Mutating a nanobody against Trm112p-like protein

The target is Trm112p-like protein from Eutetramitia: MRLLVHNMMCCLKCESFPLKIEATEVENEEQDENKEFILNVLQRIDYDALKSAASNLSIEGLPESLPENVGENEAAMKSLHKLLLELQVRNGELVCTNPSCGRRYPIKDRIPNMVLRDDEVSELKK

The starting binder is a nanobody, numbered sequentially along its chain: EVQLVESGGGVVQPGGSLRLSCVASRIDFANFFMAWYRQTPGNQRDWLATIFGLRNTLYADSVKGRFTVSRDNAKNTVYLQMNSLRPEDTALYYCRDFVYDYWGQGTLVTVSS

In silico complex, binder last:
């Protein structure tokens, strides 16, 4: 699971966001750099959720907030590229942080289980 | 396995239009995160457009206002509508899935008079 994908996910039961990451295996896969892509994506993501995900994975080096000139900071851009595109949560779980829910979604072989129950899929189609 | 198949490429004159299709199998569209890229010989693939969530779209500056990405969940298909095509848009066009991390095989677009 890429953190870019994680940033688009909420609990399918209670819509809580972001989901907590409890990783058992994390990998890093090289990707071609695309600064324009990263800068555009940063305008649409929830940065607090990205920081929360990084904290769940014990990753440091993210700025407290995104400065408008972040694209001029090569170290920050490399960190964001690695975090958004190269880091993979291979195995683990996504955990709803709503105390009255606590639903868990497995991550197996890089794939988060986005369709956990047929009744939830049917509910969304209503 | 997830498979991505691009189609709709061809030869078109400058100022023309094409619509590319990317058909995906076994992708959960509720969490779908798709992008279009293009590649010229000797260069890395350039990002063009992304569609994610229900209606979020992003565009590279080189194509903004000319290209439109859209999705038909009933057909498991993502589209790239390309208008006002220029010779510099000549490339091999790929779709990419970020959830399953697959690339299509590409469809060739040639813009020449």
């Amino acid at each position: 699971m890429r953190l870019l994908v994680h940033n688009m996910m909420c609990c399918l039961k209670c819509e809580s966001f972001p989901l907590k990451i409890e990783a058992t295996e994390v990998e890093n896969e090289e990707q071609d750099e695309n600064k324009e892509f990263i800068l555009n994506v940063l305008q649409r993501i929830d940065y607090d959720a990205l920081k929360s995900a990084a904290s769940n994975l014990s990753i440091e080096g993210l700025p407290e907030s995104l400065p408008e000139n972040v694209g001029e900071n090569e170290a920050a851009m490399k960190s964001l590229h690695k975090l958004l595109l190269e880091l993979q949560v291979r195995n683990g779980e996504l955990v709803c942080t709503n105390p009255s829910c606590g639903r868990r979604y497995p991550i197996k072989d890089r794939i988060p289980n986005m369709v956990l129950r047929d009744d939830e899929v049917s509910e969304l189609k209503k | 396995e997830v498979q991505l198949v691009e189609s709709g490429g061809g030869v078109v004159q400058p100022g023309g239009s094409l619509r590319l299709s990317c058909v995906a199998s076994r992708i959960d569209f509720a969490n779908f995160f798709m992008a279009w890229y293009r590649q010229t010989p000797g260069n890395q693939r350039d990002w063009l457009a992304t569609i994610f969530g229900l209606r979020n779209t992003l565009y590279a500056d080189s194509v903004k206002g000319r290209f439109t990405v859209s999705r038909d969940n009933a057909k498991n298909t993502v589209y790239l509508q390309m208008n006002s095509l220029r010779p510099e848009d000549t490339a091999l066009y790929y779709c990419r899935d970020f959830v399953y991390d697959y690339w299509g095989q590409g469809t060739l677009v040639t813009v020449s008079s």

All structures and binding outcomes described here are computational predictions, not measurements.

What happens when the starting binder, the first reference, takes p.Thr50Pro in CDR2 and p.Tyr100Phe in CDR3?

Result: The pair is predicted to weaken binding greatly and is dropped. In the reference, binder Thr50 grazes target Phe37 and binder Tyr100 rests against target Ile111. The variant cannot be placed reliably on the target, so its contacts offer no explanation. Proline may distort the backbone, but its effect is not isolated.

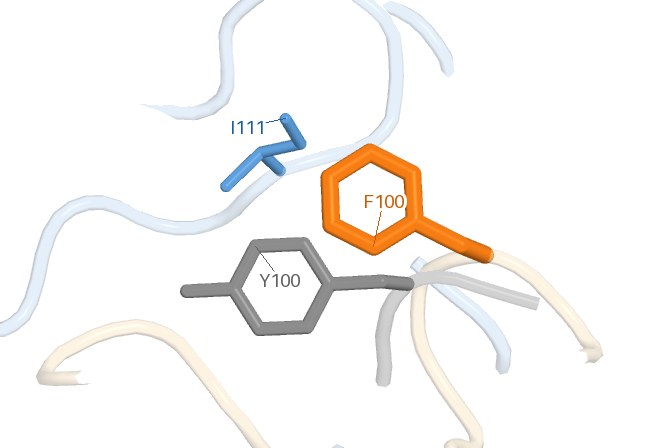
The p.Tyr100Phe site, with the old side chain in gray, the new one in orange and target Ile111 in blue. In every panel, a dashed line is a polar contact in that particular model; the text follows the consensus of the predictions, so the two can differ.

How does the binder respond to p.Asp28Pro and p.Phe33Ile, both in CDR1?

Result: The variant is predicted to be neutral, and the reference stays. Binder position 28 has no stable contact before or after. Binder Ile33 meets target Leu4 and Met8, as phenylalanine does, and adds target Val5, suggesting that this hydrophobic helical patch does not require an aromatic ring.

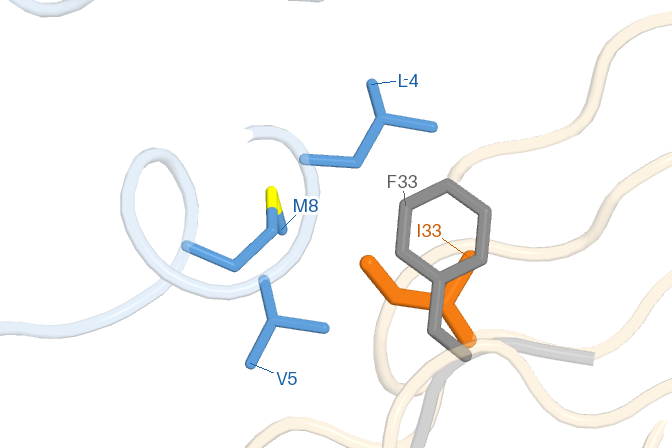
The p.Phe33Ile mutation beside target Leu4, Val5 and Met8.

What comes of p.Phe98Tyr and p.Tyr100Trp in CDR3?

Result: Together they are predicted to weaken binding, so neither is kept. Binder Phe98 sits among target Leu4, Phe37 and Leu85, whereas tyrosine retains only Phe37 from this group and meets target Arg2. Its hydroxyl may suit the nonpolar cluster poorly. Binder Trp100 preserves the contact with target Ile111, though it could still contribute to the outcome.

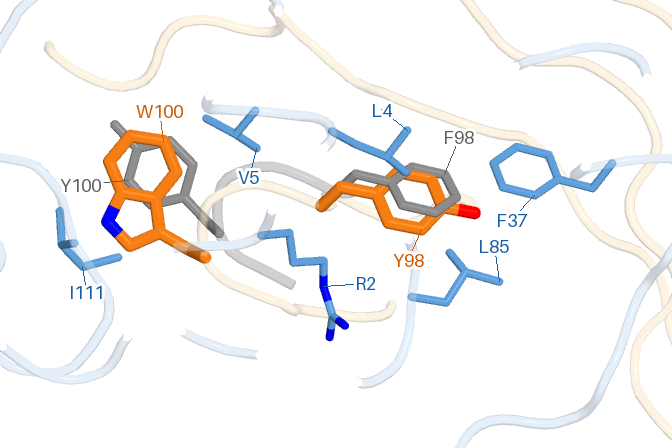
The p.Phe98Tyr and p.Tyr100Trp mutations with target Arg2, Leu4, Phe37, Leu85 and Ile111.

What if p.Phe33Ile is paired with p.Ala30Gly in CDR1?

Result: Predicted binding is essentially unchanged, and the reference stands. Binder position 30 holds no lasting contact in either form. Binder Ile33 keeps target Leu4 and trades Met8 for Val5. Elsewhere, binder Phe52 reaches target Leu4, and binder Gln44 and Asn56 gain hydrogen bonds to target Asp32 and Arg44, respectively, without a net predicted benefit.

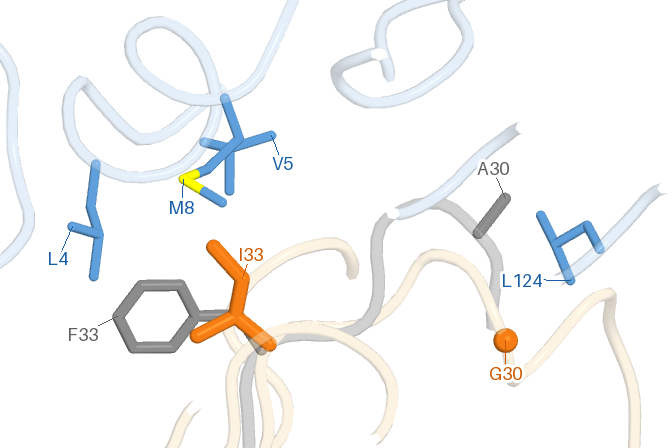
The p.Phe33Ile and p.Ala30Gly sites with target Leu4, Val5, Met8 and Leu124.

How do p.Phe33Ala in CDR1 and p.Tyr100Met in CDR3 fare?

Result: This variant is predicted to be deleterious and is set aside. Binder Met100 still lies against target Ile111, but binder Ala33 loses target Leu4 and Met8, probably because it is too short. The pose shifts, with binder Phe52 leaving target Arg44 and binder Phe98 leaving target Leu4.

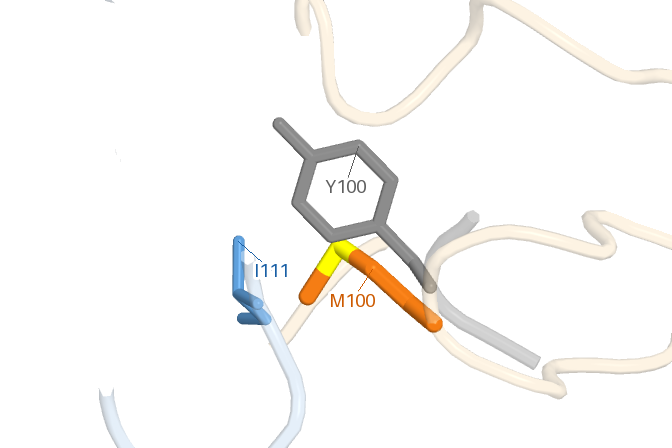
The p.Tyr100Met mutation next to target Ile111.

What is the effect of the neighboring CDR3 mutations p.Phe98Ser and p.Val99Leu?

Result: They are predicted to weaken binding severely and are discarded. Binder Ser98 gives up target Leu4, Phe37 and Leu85 and only brushes target Arg2, while binder Leu99 maintains the contact with target Val5. The binder also shifts. A small polar side chain plausibly leaves the hydrophobic cluster unfilled.

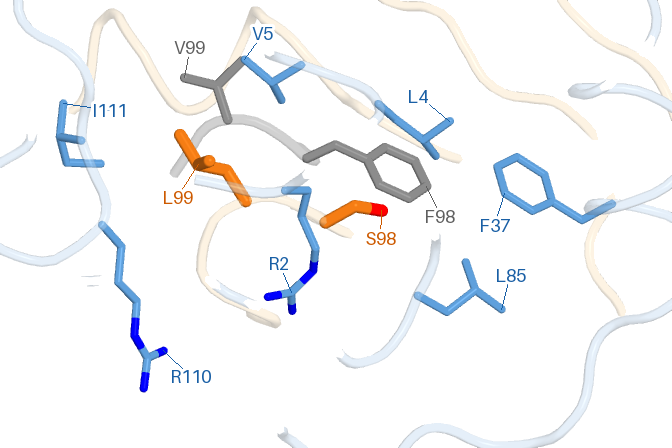
The p.Phe98Ser and p.Val99Leu mutations with target residues including Arg2, Leu4, Val5, Phe37 and Leu85.

And what about p.Phe98Met and p.Val99Ile at the same positions?

Result: Weaker binding is predicted, leaving the reference in place. Binder Ile99 stays on target Val5. Binder Met98 makes a backbone hydrogen bond with target Arg2 but loses the contacts with target Leu4, Phe37 and Leu85. Since methionine is also nonpolar, the shape of the phenyl ring may matter as well as its hydrophobicity.

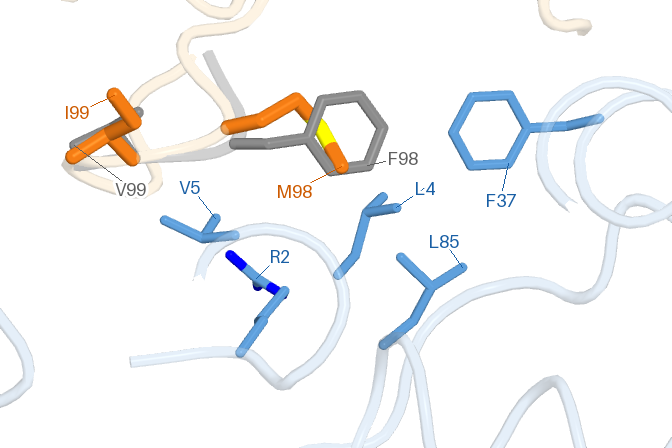
The p.Phe98Met and p.Val99Ile mutations with target Arg2, Leu4, Val5, Phe37 and Leu85.

What do p.Thr50Leu and p.Leu58Trp do in CDR2?

Result: The combination is predicted to be deleterious and is not adopted. Binder Leu50 makes fuller contact with target Phe37 than threonine does. Binder Leu58 lies along target Asn40, Val41 and Arg44, and tryptophan loses Asn40. As the pose shifts, binder Phe52 parts from target Arg44, so the added bulk may be hard to fit against this helix.

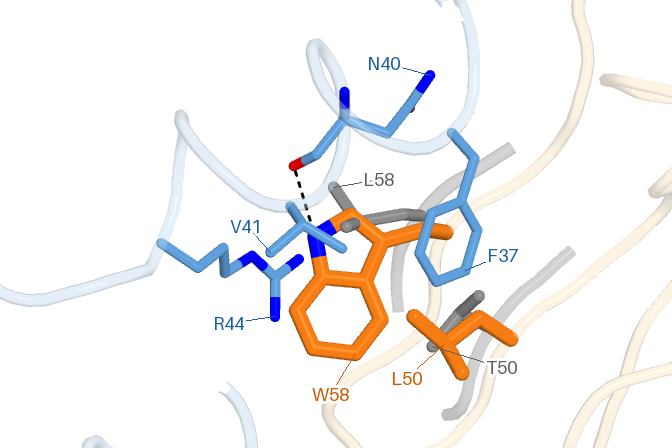
The p.Leu58Trp and p.Thr50Leu mutations with target Phe37, Asn40, Val41 and Arg44.

How does p.Leu58Tyr in CDR2 combine with p.Arg96Glu in CDR3?

Result: The variant is predicted to be strongly deleterious and is dropped. Binder Arg96 hydrogen-bonds to target Gln31 but sits near the like charge of target Arg2. Glutamate exchanges that hydrogen bond for a salt bridge with Arg2. Meanwhile, binder Tyr58 loses target Asn40 and Val41, keeping only Arg44, and the pose moves. The new charge pair apparently cannot offset these changes.

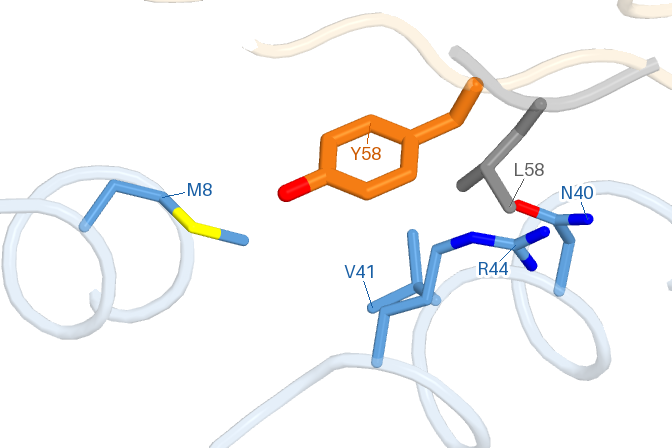
The p.Leu58Tyr mutation with target Met8, Asn40, Val41 and Arg44.

What follows from p.Asp28Trp in CDR1 and p.Phe98Leu in CDR3?

Result: These mutations are predicted to weaken binding, and the reference remains. Binder Trp28, like the aspartate, finds no consistent partner. Binder Leu98 behaves like methionine, forming a backbone hydrogen bond with target Arg2 while losing target Leu4, Phe37 and Leu85. Binder Val99 also loosens from target Val5. Again, an aliphatic chain seems a poor substitute for the ring.

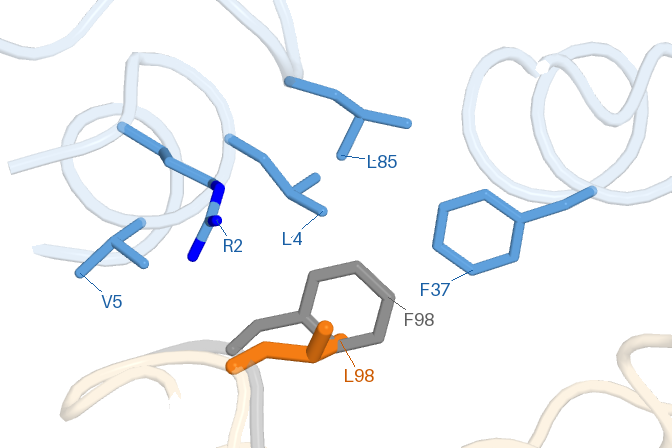
The p.Phe98Leu mutation with target Arg2, Leu4, Val5, Phe37 and Leu85.

How do the CDR2 mutations p.Phe52Tyr and p.Thr57Ile affect the design?

Result: A deleterious effect is predicted, so both are left behind. Binder Phe52 spans target Met8 and Arg44, but tyrosine keeps only Met8. Binder position 57 just skims target Arg44 in either form. The ring's lost contact with the arginine is a plausible cause, although the mutations are not tested separately.

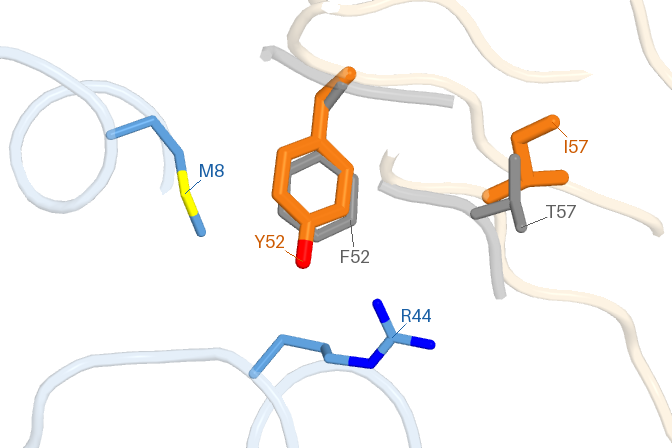
The p.Phe52Tyr and p.Thr57Ile mutations with target Met8 and Arg44.

What happens with p.Phe33Tyr in CDR1 and p.Tyr100Ala in CDR3?

Result: The pair is predicted to weaken binding and is not retained. Binder Tyr33 keeps target Met8 but swaps Leu4 for Val5, binder Ala100 scarcely reaches target Ile111, and the pose shifts. A hydroxyl may be unwelcome on the nonpolar patch, but either mutation could be responsible.

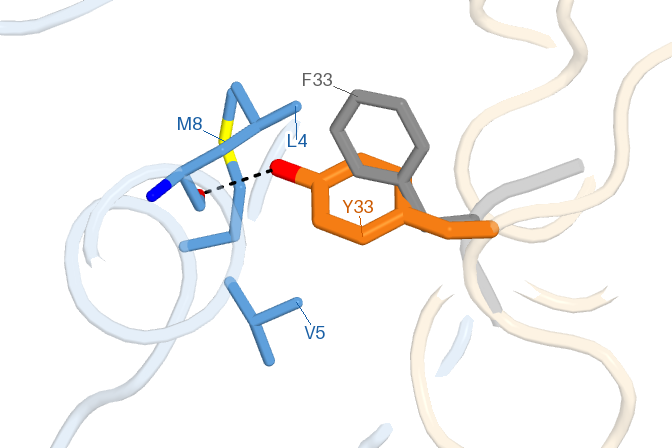
The p.Phe33Tyr mutation beside target Leu4, Val5 and Met8.

What do p.Asn56Asp and p.Leu58Gln bring to CDR2?

Result: They are predicted to strengthen binding, and this variant becomes the reference. Binder Asn56 has no stable contact, whereas aspartate lies against target Arg44 and forms a salt bridge with it. Binder Gln58 gives up target Val41 but stays against Asn40 and Arg44, adding a hydrogen bond to the Asn40 backbone. Polar partners appear to suit this part of the target helix, though neither mutation can be credited alone. Elsewhere, target Val5 gains contact with binder Phe33 and loosens from binder Val99.

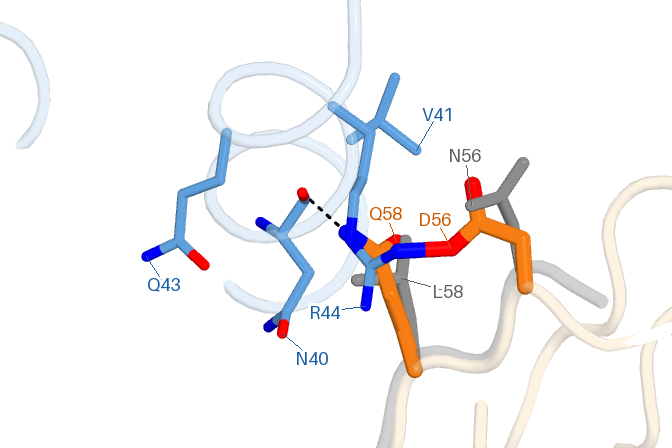
The p.Leu58Gln and p.Asn56Asp mutations with target Asn40, Val41, Gln43 and Arg44.

Starting from this reference, what is the effect of p.Gln58Ile in CDR2 and p.Val99Thr in CDR3?

Result: The variant is predicted to be deleterious and is set aside. Binder Ile58 restores the leucine-like contact with target Val41, but its side chain cannot hydrogen-bond to the backbone of target Asn40. Binder position 99 makes only glancing contacts before and after. This suggests that the hydrogen bond is worth more here than the extra nonpolar contact.

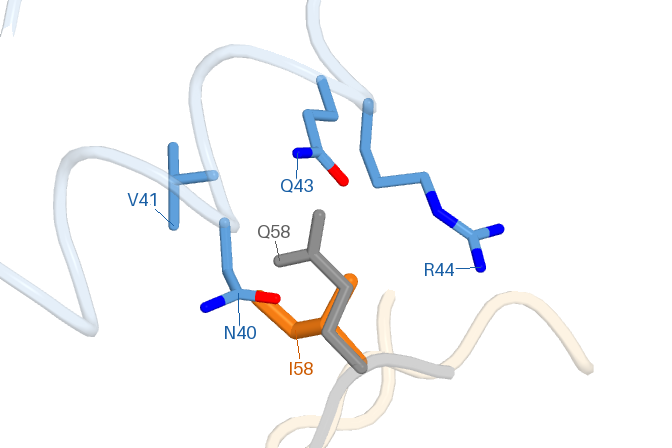
The p.Gln58Ile mutation with target Asn40, Val41, Gln43 and Arg44.

How does the binder fare with p.Phe32Trp in CDR1 and p.Asp56Thr in CDR2?

Result: Binding is predicted to weaken sharply, so the reference holds. Binder Phe32 rests on target Met8, which the larger tryptophan only grazes. Binder Thr56 still contacts target Arg44 but has no charge to sustain the salt bridge. Both losses may contribute.

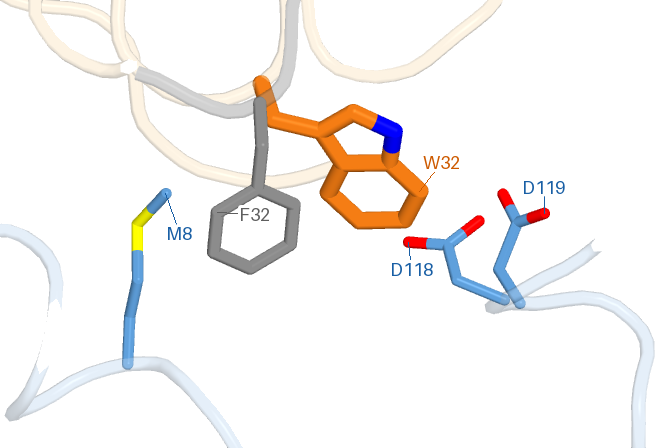
The p.Phe32Trp mutation with target Met8, Asp118 and Asp119.

What comes of p.Phe29Gly in CDR1 and p.Tyr100Asp in CDR3?

Result: This pair is predicted to be beneficial and joins Asp56 and Gln58 in the new reference. Binder Gly29 loses the phenylalanine's contact with target Met114, and binder Asp100 only brushes target Ile111, so the direct contacts do not explain the gain. However, neighboring binder Asp101 acquires a salt bridge with target Arg110. Removing the rings may let the loops settle differently, and extra negative charge may suit the nearby arginine.

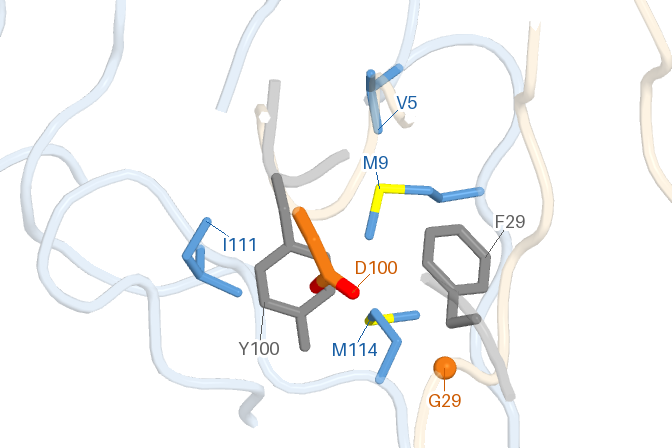
The p.Tyr100Asp and p.Phe29Gly sites with target Val5, Met9, Ile111 and Met114.

What if this reference takes p.Thr57Gln in CDR2 and p.Phe98Trp in CDR3?

Result: The mutations are predicted to be highly deleterious and are discarded. Binder Gln57 loses a marginal contact with target Arg44. Binder Trp98 keeps target Phe37 and Leu85 but meets Arg2 in place of Leu4, suggesting that the larger ring fits the cluster poorly. New contacts from binder Asn31 to target Met9 and binder Val99 to target Val5 do not appear to compensate.

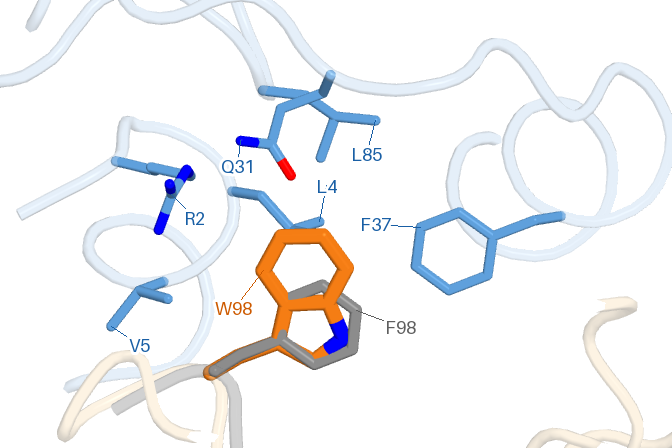
The p.Phe98Trp mutation with target Arg2, Leu4, Val5, Gln31, Phe37 and Leu85.

How do p.Phe52Leu and p.Asp56Tyr behave together in CDR2?

Result: They are predicted to weaken binding greatly, and neither is kept. Binder Leu52 retains target Met8 but not Arg44, while binder Tyr56 touches that arginine without a salt bridge. Hydrogen bonds from binder Gln44 to the target Glu33 backbone and from binder Asp101 to target Gln88 also disappear. A poorer hold on target Arg44 would fit the earlier variants that replace binder Phe52 or Asp56.

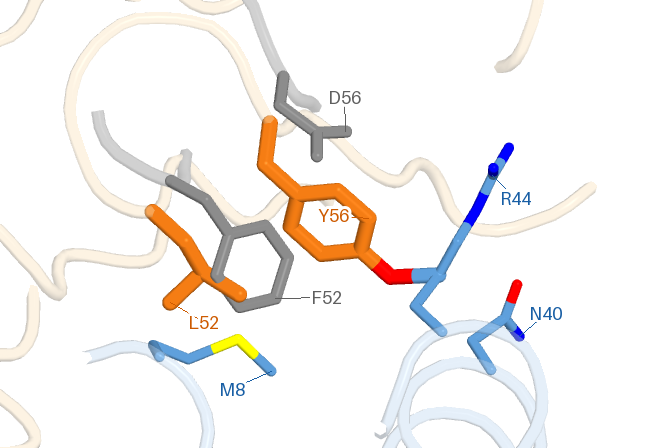
The p.Phe52Leu and p.Asp56Tyr mutations with target Met8, Asn40 and Arg44.

What is the effect of p.Phe33Arg in CDR1 with p.Asp101Tyr in CDR3?

Result: Much weaker binding is predicted, and the reference is unchanged. Binder Phe33 covers target Leu4, Val5 and Met8, while binder Asp101 forms salt bridges with target Arg2 and Arg110 and a hydrogen bond with target Gln88. Neither replacement holds a stable contact, and the binder adopts a different pose. Adding charge at a hydrophobic patch and removing it beside the arginines are both likely mismatches.

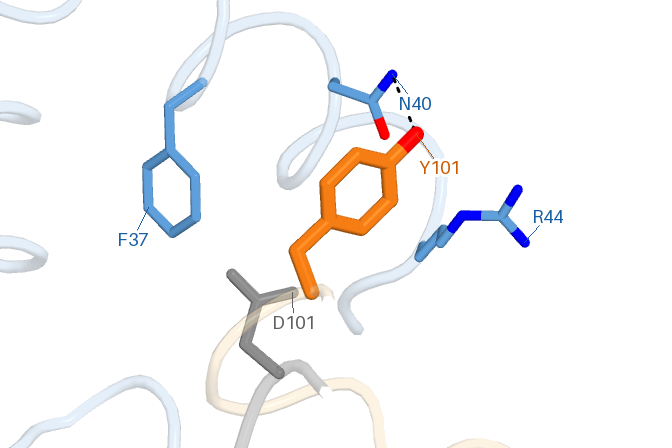
The p.Asp101Tyr mutation with target Phe37, Asn40 and Arg44, with the reference binder superimposed on the variant's pose.

The best design overall carries p.Phe29Gly, p.Asn56Asp, p.Leu58Gln and p.Tyr100Asp. It has a confidently modelled interface and is predicted to bind much better than the starting nanobody.

Its sequence is: EVQLVESGGGVVQPGGSLRLSCVASRIDGANFFMAWYRQTPGNQRDWLATIFGLRDTQYADSVKGRFTVSRDNAKNTVYLQMNSLRPEDTALYYCRDFVDDYWGQGTLVTVSS

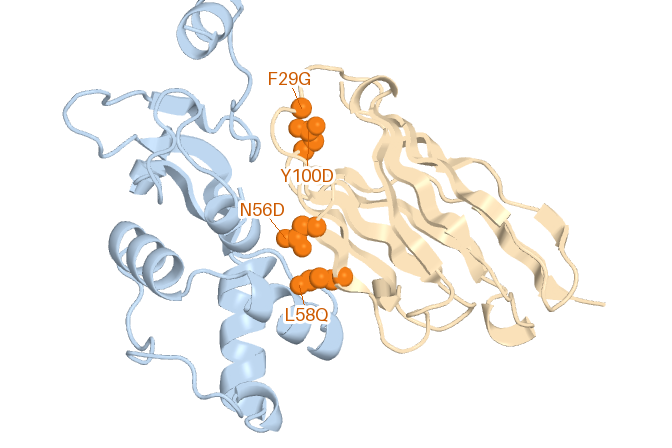
The whole final complex, with the target in pale blue, the binder in pale orange and side chains that differ from the start as orange spheres.

Against this target, the predictions favor well-fitted hydrophobic contacts combined with acidic partners for the target's arginines. Binder position 98 prefers phenylalanine against target Leu4, Phe37 and Leu85: every variant replacing it is predicted to bind more weakly, although each carries a second mutation. Binder position 33 favors a sizeable nonpolar residue, phenylalanine or isoleucine, at the patch formed by target Leu4, Val5 and Met8. Binder Phe52 links target Met8 and Arg44, and the binder's framework Trp47, never mutated, lies against target Glu36, Phe37 and Asn40.

Among polar contacts, the predictions favor binder Asp56 facing target Arg44, binder Gln58 hydrogen-bonding to the target Asn40 backbone, and binder Asp101 pairing with target Arg2 and Arg110. Binder Gly29 and Asp100 are favored as a pair. With the caution that all mutations come in pairs, the predictions argue against large aromatics at binder position 58, tiny or polar residues at 33, replacing the phenyl rings at 52 and 98, and removing the negative charges at 56 and 101.